The target is the copper resistance protein CopC from Sphingomonadaceae.

Target sequence: MGKVTTIKLQFSEKLIAATVRADLVMTGMPGMTDHPPMKIAIGSALGKDGKSMTLIPKRALAPGTYRVTWSAAGADTHRKGSDFAFTVK

Starting nanobody, numbered sequentially along its chain: EVQLVESGGGLVQPGGSLRLSCAASGYTGSFYFMGWYRQAPGKGREFVAAILSGGSTAYADSVKGRFTISRDNSKNTVYLQMNSLRAEDTAVYYCAAVPSASSRKGYWGQGTQVTVSS

The two are predicted to dock like this:
Amino acid sequence: MGKVTTIKLQFSEKLIAATVRADLVMTGMPGMTDHPPMKIAIGSALGKDGKSMTLIPKRALAPGTYRVTWSAAGADTHRKGSDFAFTVK
Amino acid sequence: EVQLVESGGGLVQPGGSLRLSCAASGYTGSFYFMGWYRQAPGKGREFVAAILSGGSTAYADSVKGRFTISRDNSKNTVYLQMNSLRAEDTAVYYCAAVPSASSRKGYWGQGTQVTVSS
Repeated sequence: MGKVTTIKLQFSEKLIAATVRADLVMTGMPGMTDHPPMKIAIGSALGKDGKSMTLIPKRALAPGTYRVTWSAAGADTHRKGSDFAFTVK
Repeated sequence: EVQLVESGGGLVQPGGSLRLSCAASGYTGSFYFMGWYRQAPGKGREFVAAILSGGSTAYADSVKGRFTISRDNSKNTVYLQMNSLRAEDTAVYYCAAVPSASSRKGYWGQGTQVTVSS
């Protein structure tokens, strides 16, 4: 089984680096699903082209369910954002 | 086999404080998740507080600002400092933990009674 050490996001447009925010939370884990989302410490880096972002958890992610939430402004100065979930096995 | 043993419960007046402890025995590995749940008579078990091995914490809204969770990783022990106790905090408090090893089921202690009464 592989360890999850990075999360990559790809965007259709260039983002303004100073406006980028991203959060990672653990929403559940094997054997314990009845808890609030728990924040996971991450670092982040915007790609050179401004169209990608790499999230780097401070520790490899344990098996469980997770949610990423991100926001940033594009070149037109409008803020954009979304979220998505994934599972680590 | 892993056993979680709670201590520190008791009878206390409203506004008082208690400190719960939960120590793991029969296991020398680490726990990714350690936490506290409680169950009042006639109610389901509810989440109180949790702490991850990386230090991230979460609290039920009903205890925020009054309870503080902490852990001593060298002893595989989790603590719950309970201040400004209220009658509605009366419950059996259970320790819960999930080993860092993947796929393992969570473990539960036997519980310790906390009673807040005048």

However plausible they seem, the structures and binding effects described here are only computed predictions.

The first candidate combines S30D, S56V and K105R, and the model predicts impaired binding. In the starting binder, S56 in CDR2 donates or accepts a hydrogen bond at the backbone of target K39, which a valine side chain cannot do. S30 has no steady partner, and K105 only grazes target G31. The variant has no reliable pose, and the loss cannot be assigned to any one substitution.

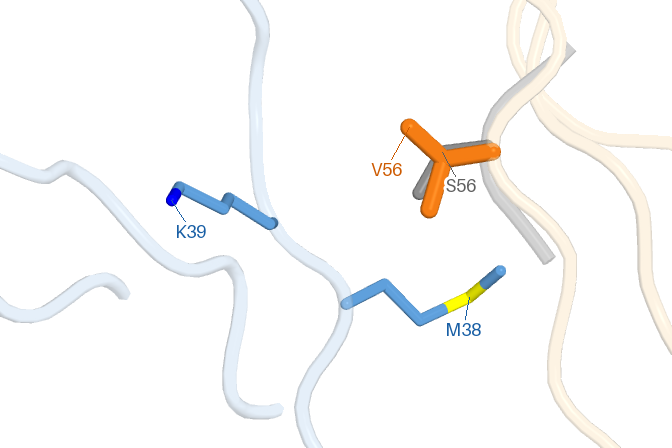
Binder substitution S56V near target M38 and K39, with the old side chain gray, the new one orange and target residues blue. Each close-up shows one of several predicted models, with close polar atoms joined by dashes; only those that persist from model to model count as bonds in the text.

With Y32N, S56Q and G106M, predicted binding deteriorates sharply relative to the running best, still the starting design. Binder Y32 in CDR1 rests against target M26, M29 and A62, a nonpolar patch that a small amide would probably cover poorly. The candidate also lengthens hydrogen-bonding S56 and adds bulk at G106, beside target G31 and M32. Any of these could explain why no dependable complex emerges.

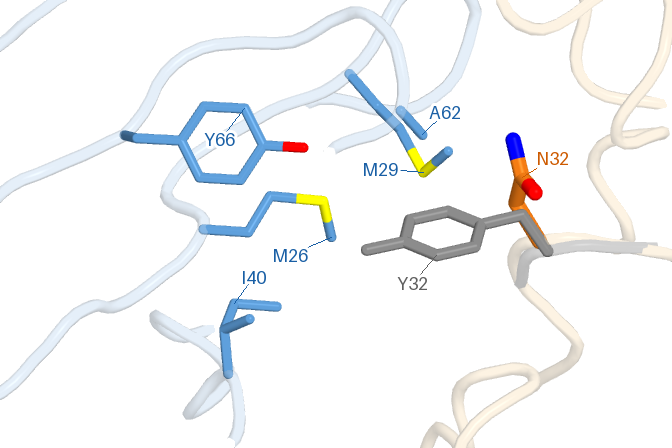
Binder Y32N, laid onto the earlier pose, with target M26, M29, I40, A62 and Y66.

Y32W alone is predicted to render the binder less potent than the running best. Tryptophan keeps the aromatic character of the tyrosine that lies on target M26, M29 and A62, yet the model cannot place the variant with confidence. Aromaticity is evidently not enough, and the larger ring system may fit the patch badly.

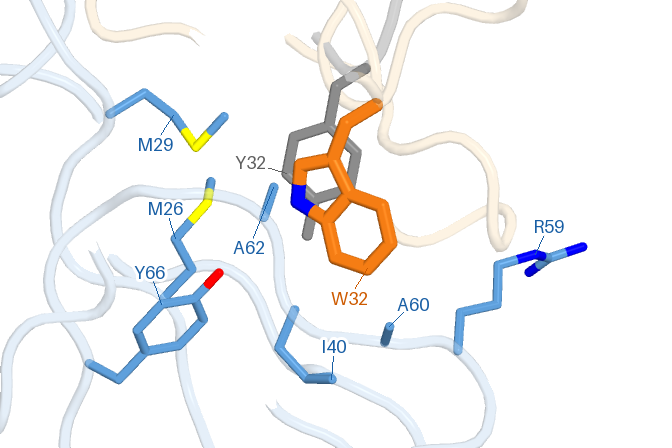
Binder Y32W with target M26, M29, I40, R59, A60, A62 and Y66.

The S30D, G55S and G106A variant looks, in prediction, like a better binder than the running best. Binder D30 forms a salt bridge with target R59, where serine had no lasting contact. In CDR3, A106 sets its methyl group against target M29, whereas glycine only brushed target G31 and M32. Position 55 has no steady partner before or after.

The pose also shifts. Binder Y32 gains target L61, F33 exchanges target M32 for M26, and framework Y37 reaches target M29 while giving up its packing and backbone hydrogen bond with target D34. The charge pair and the added nonpolar contact are both plausible contributors, though neither is isolated. Since S30D also appears in the first candidate, it does not guarantee a gain. All three substitutions are carried forward.

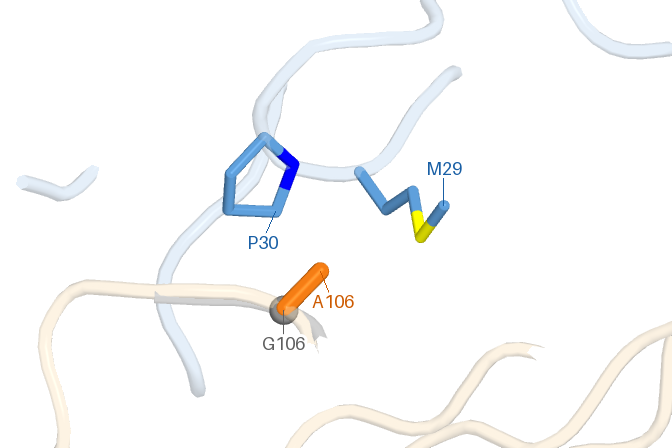
Binder G106A with target M29 and P30, the old binder laid onto the new pose.

For A50M, P99V and S103I, computed binding falls far below the running best, and no trustworthy pose remains. Binder A50 already touches target M38, so methionine may crowd that contact. P99 and S103 only skim target A62 and P63, respectively, but replacing the proline could loosen CDR3. These explanations cannot be separated here.

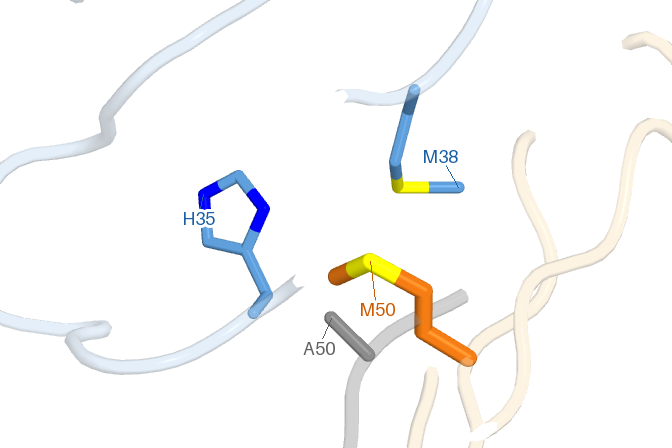
Binder A50M with target H35 and M38.

With F33R and S56N, the predicted grip on the target is much looser than before. Binder F33 lies against target M26, M29 and H35, where methionine side chains suit an aromatic ring and offer no countercharge to arginine. S56N also alters the residue bonded to the backbone of target K39. Losing the ring is a likely cause, but no reliable structure is available to test this.

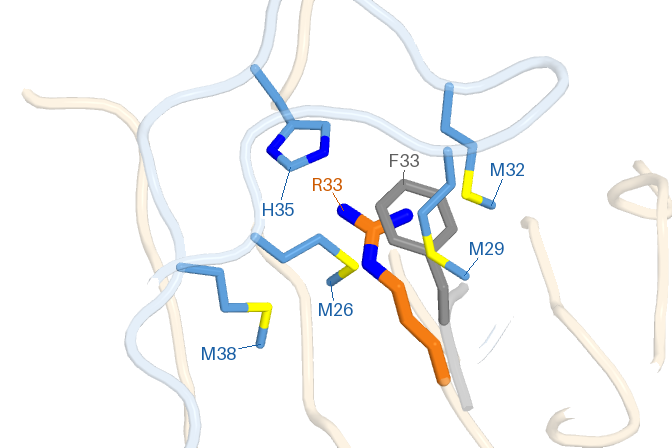
Binder F33R with target M26, M29, M32, H35 and M38.

For A106M, the model predicts severely impaired binding. Binder alanine fits against target M29, while the methionine variant cannot be docked convincingly. Because this substitution stands alone, it suggests that the site has room for a methyl group but not a long side chain, however hydrophobic. G106M may have harmed the second candidate in the same way.

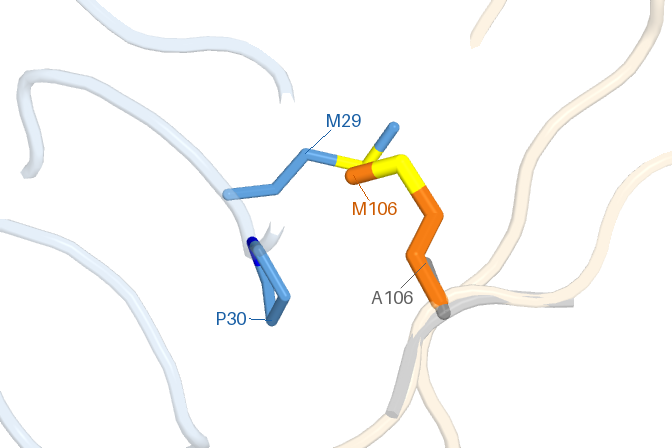
Binder A106M, laid onto the earlier pose, with target M29 and P30.

With Y32Q and Y59M, predicted binding deteriorates relative to the running best. Binder Y32 now spans target M26, I40, L61 and A62; glutamine keeps only A62 of these and picks up target M29. Binder Y37 also loses its packing against target M29 and H35 and its hydrogen bond to H35, although binder A96 gains target M32. Binder position 59 remains at the fringe of target P36, so the reduced coverage at position 32 is the likelier cause.

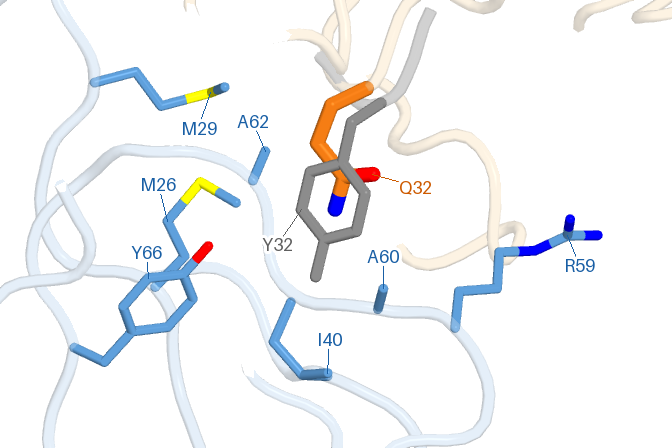
Binder Y32Q with target M26, M29, I40, R59, A60, A62 and Y66.

Y59F is expected to leave the binder about as potent as the running best. Either ring makes only glancing contact with target P36, so the tyrosine hydroxyl appears to contribute little. The running best keeps Y59.

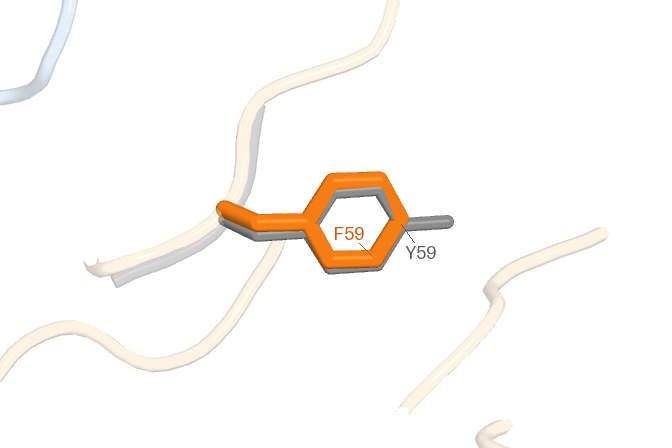
Binder Y59F, with no target residue close enough to be drawn.

The L52F, S56D and A96Y variant looks, in prediction, like a much worse binder than the running best and has no settled pose. Binder L52 contacts target M38 and binder A96 contacts target M29, so both new rings may overfill occupied space. Aspartate, unlike S56, cannot donate a hydrogen bond to the backbone of target K39, and it brings charge close to a nonpolar surface.

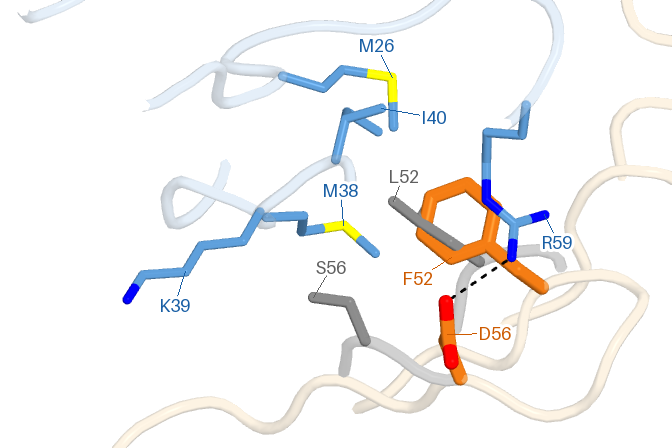
Binder L52F and S56D with target M26, M38, K39, I40 and R59.

For I51L, L52M and S56D, computed binding again falls far below the running best, without a credible complex. The first two substitutions are conservative: binder I51 scarcely reaches target M38, and methionine could in principle pack there as L52 does. S56D is shared with the preceding candidate, making aspartate a suspect despite the nearby positive charge of target K39. Both candidates also replace L52, however, so the cause stays open.

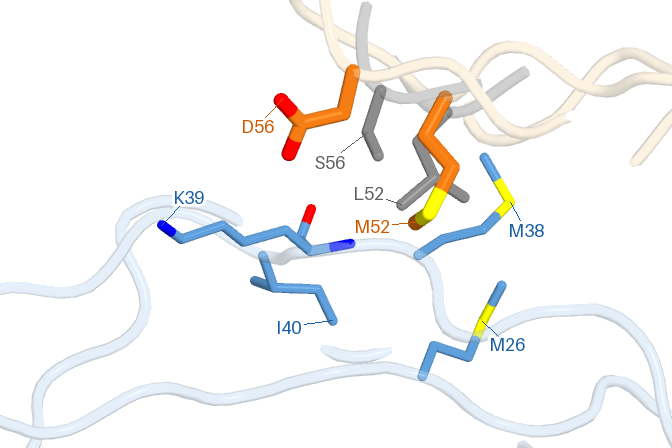
Binder L52M and S56D with target M26, M38, K39 and I40.

With S56V and A101G, the predicted grip is tighter than before. Binder V56 trades the hydrogen bond to the backbone of target K39 for packing against target M38, a suitable partner for a branched nonpolar side chain. Position 101 has no steady contact as either residue, but nearby binder R104 now lies against target P63 and hydrogen-bonds to the backbone of target K89. Glycine may let CDR3 settle differently, though the credit cannot be divided. S56V was also part of the unsuccessful first candidate, so its value may depend on the pose or the accompanying substitutions. Both changes are carried forward.

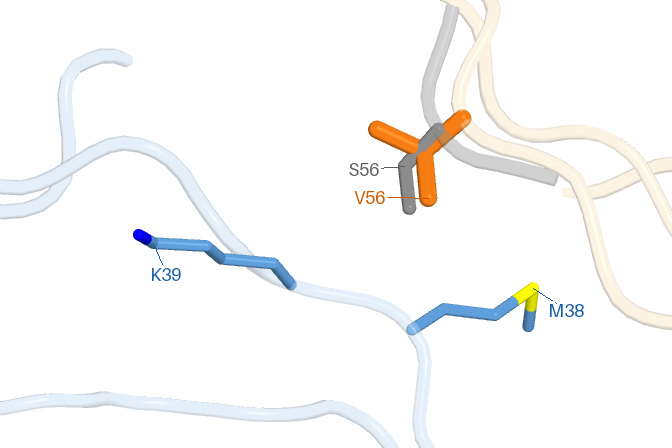
Binder S56V with target M38 and K39.

For S103L, the model predicts improved binding. The residue's own contacts do not explain this: serine grazes target P63, and leucine has no steady target partner. The gains lie elsewhere in CDR3, where binder V98 reaches target P63 and binder R104 adds packing against target K89. Leucine may therefore act through the shape of the loop. It joins the running best.

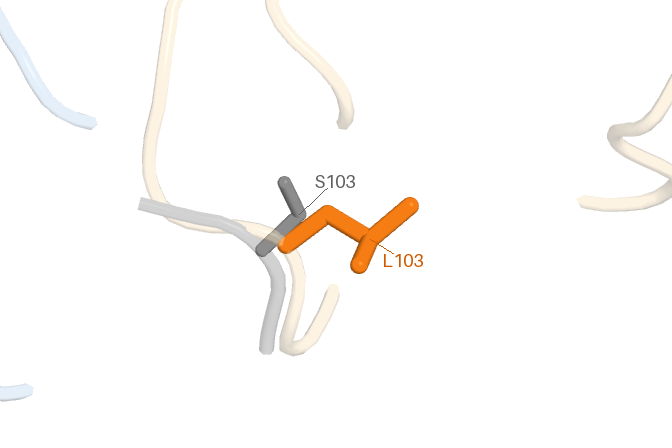
Binder S103L, with no target residue close enough to be drawn.

With F33N, L52W and T57I, predicted binding deteriorates greatly relative to the running best, and the placement becomes uncertain. Binder F33 covers target M26, M29, H35 and M38, a surface that asparagine is probably too small and polar to match. Tryptophan may also crowd the contact between binder L52 and target M38, which binder T57 only brushes. None of these effects is isolated.

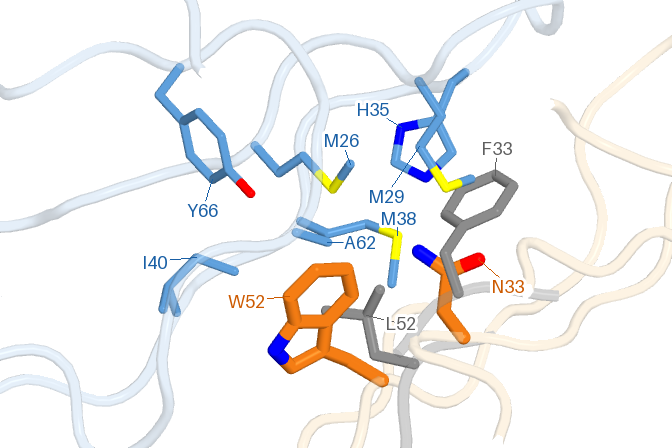
Binder L52W and F33N with target M26, M29, H35, M38, I40, A62 and Y66.

Y32I is predicted to render the binder far less potent than the running best, with no reliable pose. Isoleucine is hydrophobic, but it lacks the reach and flat face with which tyrosine covers target M26, I40, L61 and A62. Together with the tryptophan and glutamine results, this suggests a requirement for tyrosine's particular shape.

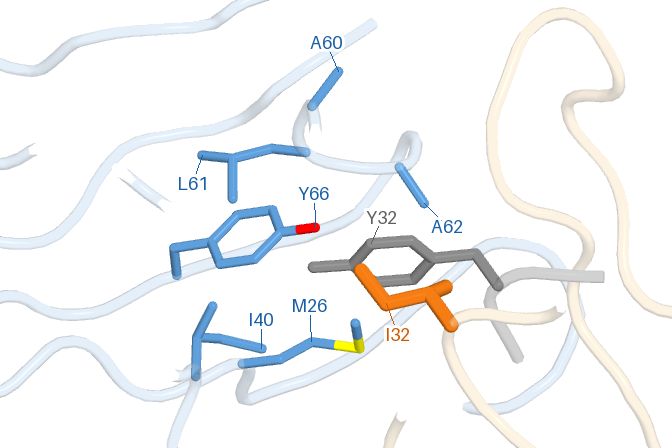
Binder Y32I with target M26, I40, A60, L61, A62 and Y66.

The Y32W and A58Y variant looks, in prediction, like a much worse binder than the running best. Tryptophan again displaces the well-fitted Y32, a change already unfavorable on its own in the starting design. Binder A58 sits against target P36 and M38, where a tyrosine ring may not fit. The model finds no convincing arrangement, leaving the share due to A58Y unknown.

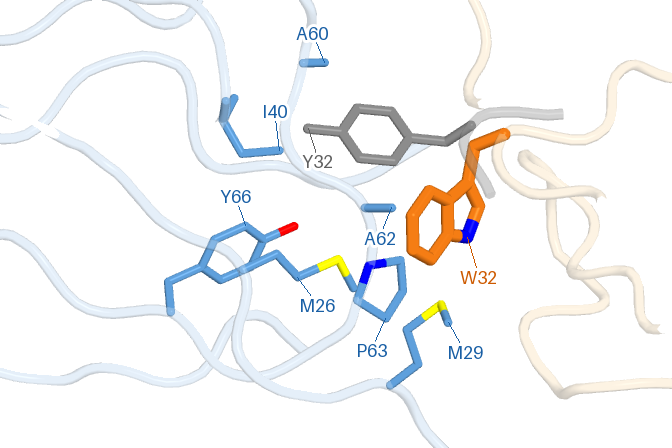
Binder Y32W with target M26, M29, I40, A60, A62, P63 and Y66.

For S53L, computed binding holds roughly steady against the running best. Binder S53 hydrogen-bonds to target R59; leucine packs against that arginine instead, and the salt bridge from binder D30 disappears. The new packing may offset the lost polar interactions. S53 is retained.

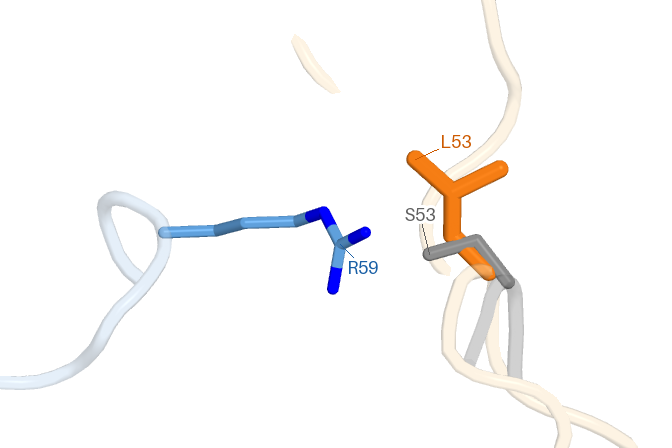
Binder S53L with target R59.

The best design overall carries S30D, G55S, S56V, A101G, S103L and G106A. It is predicted to bind far better than the starting nanobody, with a confidently modelled interface.

Final sequence: EVQLVESGGGLVQPGGSLRLSCAASGYTGDFYFMGWYRQAPGKGREFVAAILSGSVTAYADSVKGRFTISRDNSKNTVYLQMNSLRAEDTAVYYCAAVPSGSLRKAYWGQGTQVTVSS

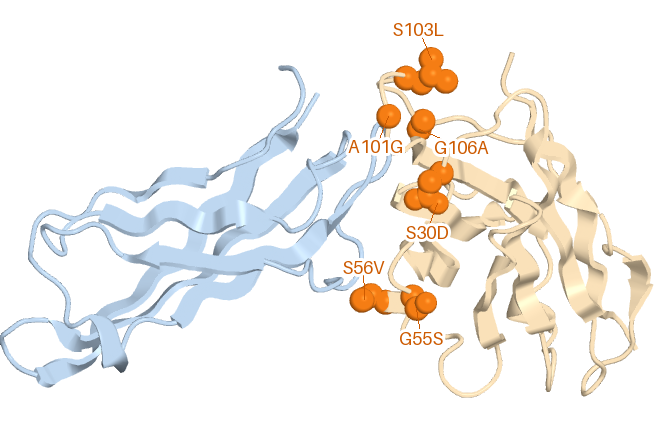
The whole final complex, with the target pale blue, the binder pale orange and side chains that differ from the start as orange spheres.

The predictions favor a binder that fits closely over the target's methionine-rich surface. Binder Y32 covers target M26, I40, L61 and A62, and every replacement tried there fares worse. Binder F33 supplies a second ring against target M26, M29, H35 and M38. Compact nonpolar side chains at binder A50, L52, V56 and A58 surround target M38, while V98 and A106 meet target M29. Framework aromatics, never varied here, extend this surface: binder Y37 and W108 lie on target M29 and M32, Y37 also hydrogen-bonds to target H35, and F47 contacts target H35 and P36.

At the edges, the favored design pairs target R59 with an acidic D30 and a hydroxyl at S53, although leucine at 53 does about as well. Binder R104 hydrogen-bonds to the backbone of target L61 and K89, perhaps helped by G101 and L103, which have no steady target contact themselves.

The clearest changes to avoid are replacing binder Y32 and putting a long side chain at position 106. With less certainty, because they occur only in combinations, the predictions also disfavor polar or charged replacements for F33, aspartate or amides at 56, and larger side chains at 50, 52, 58 and 96.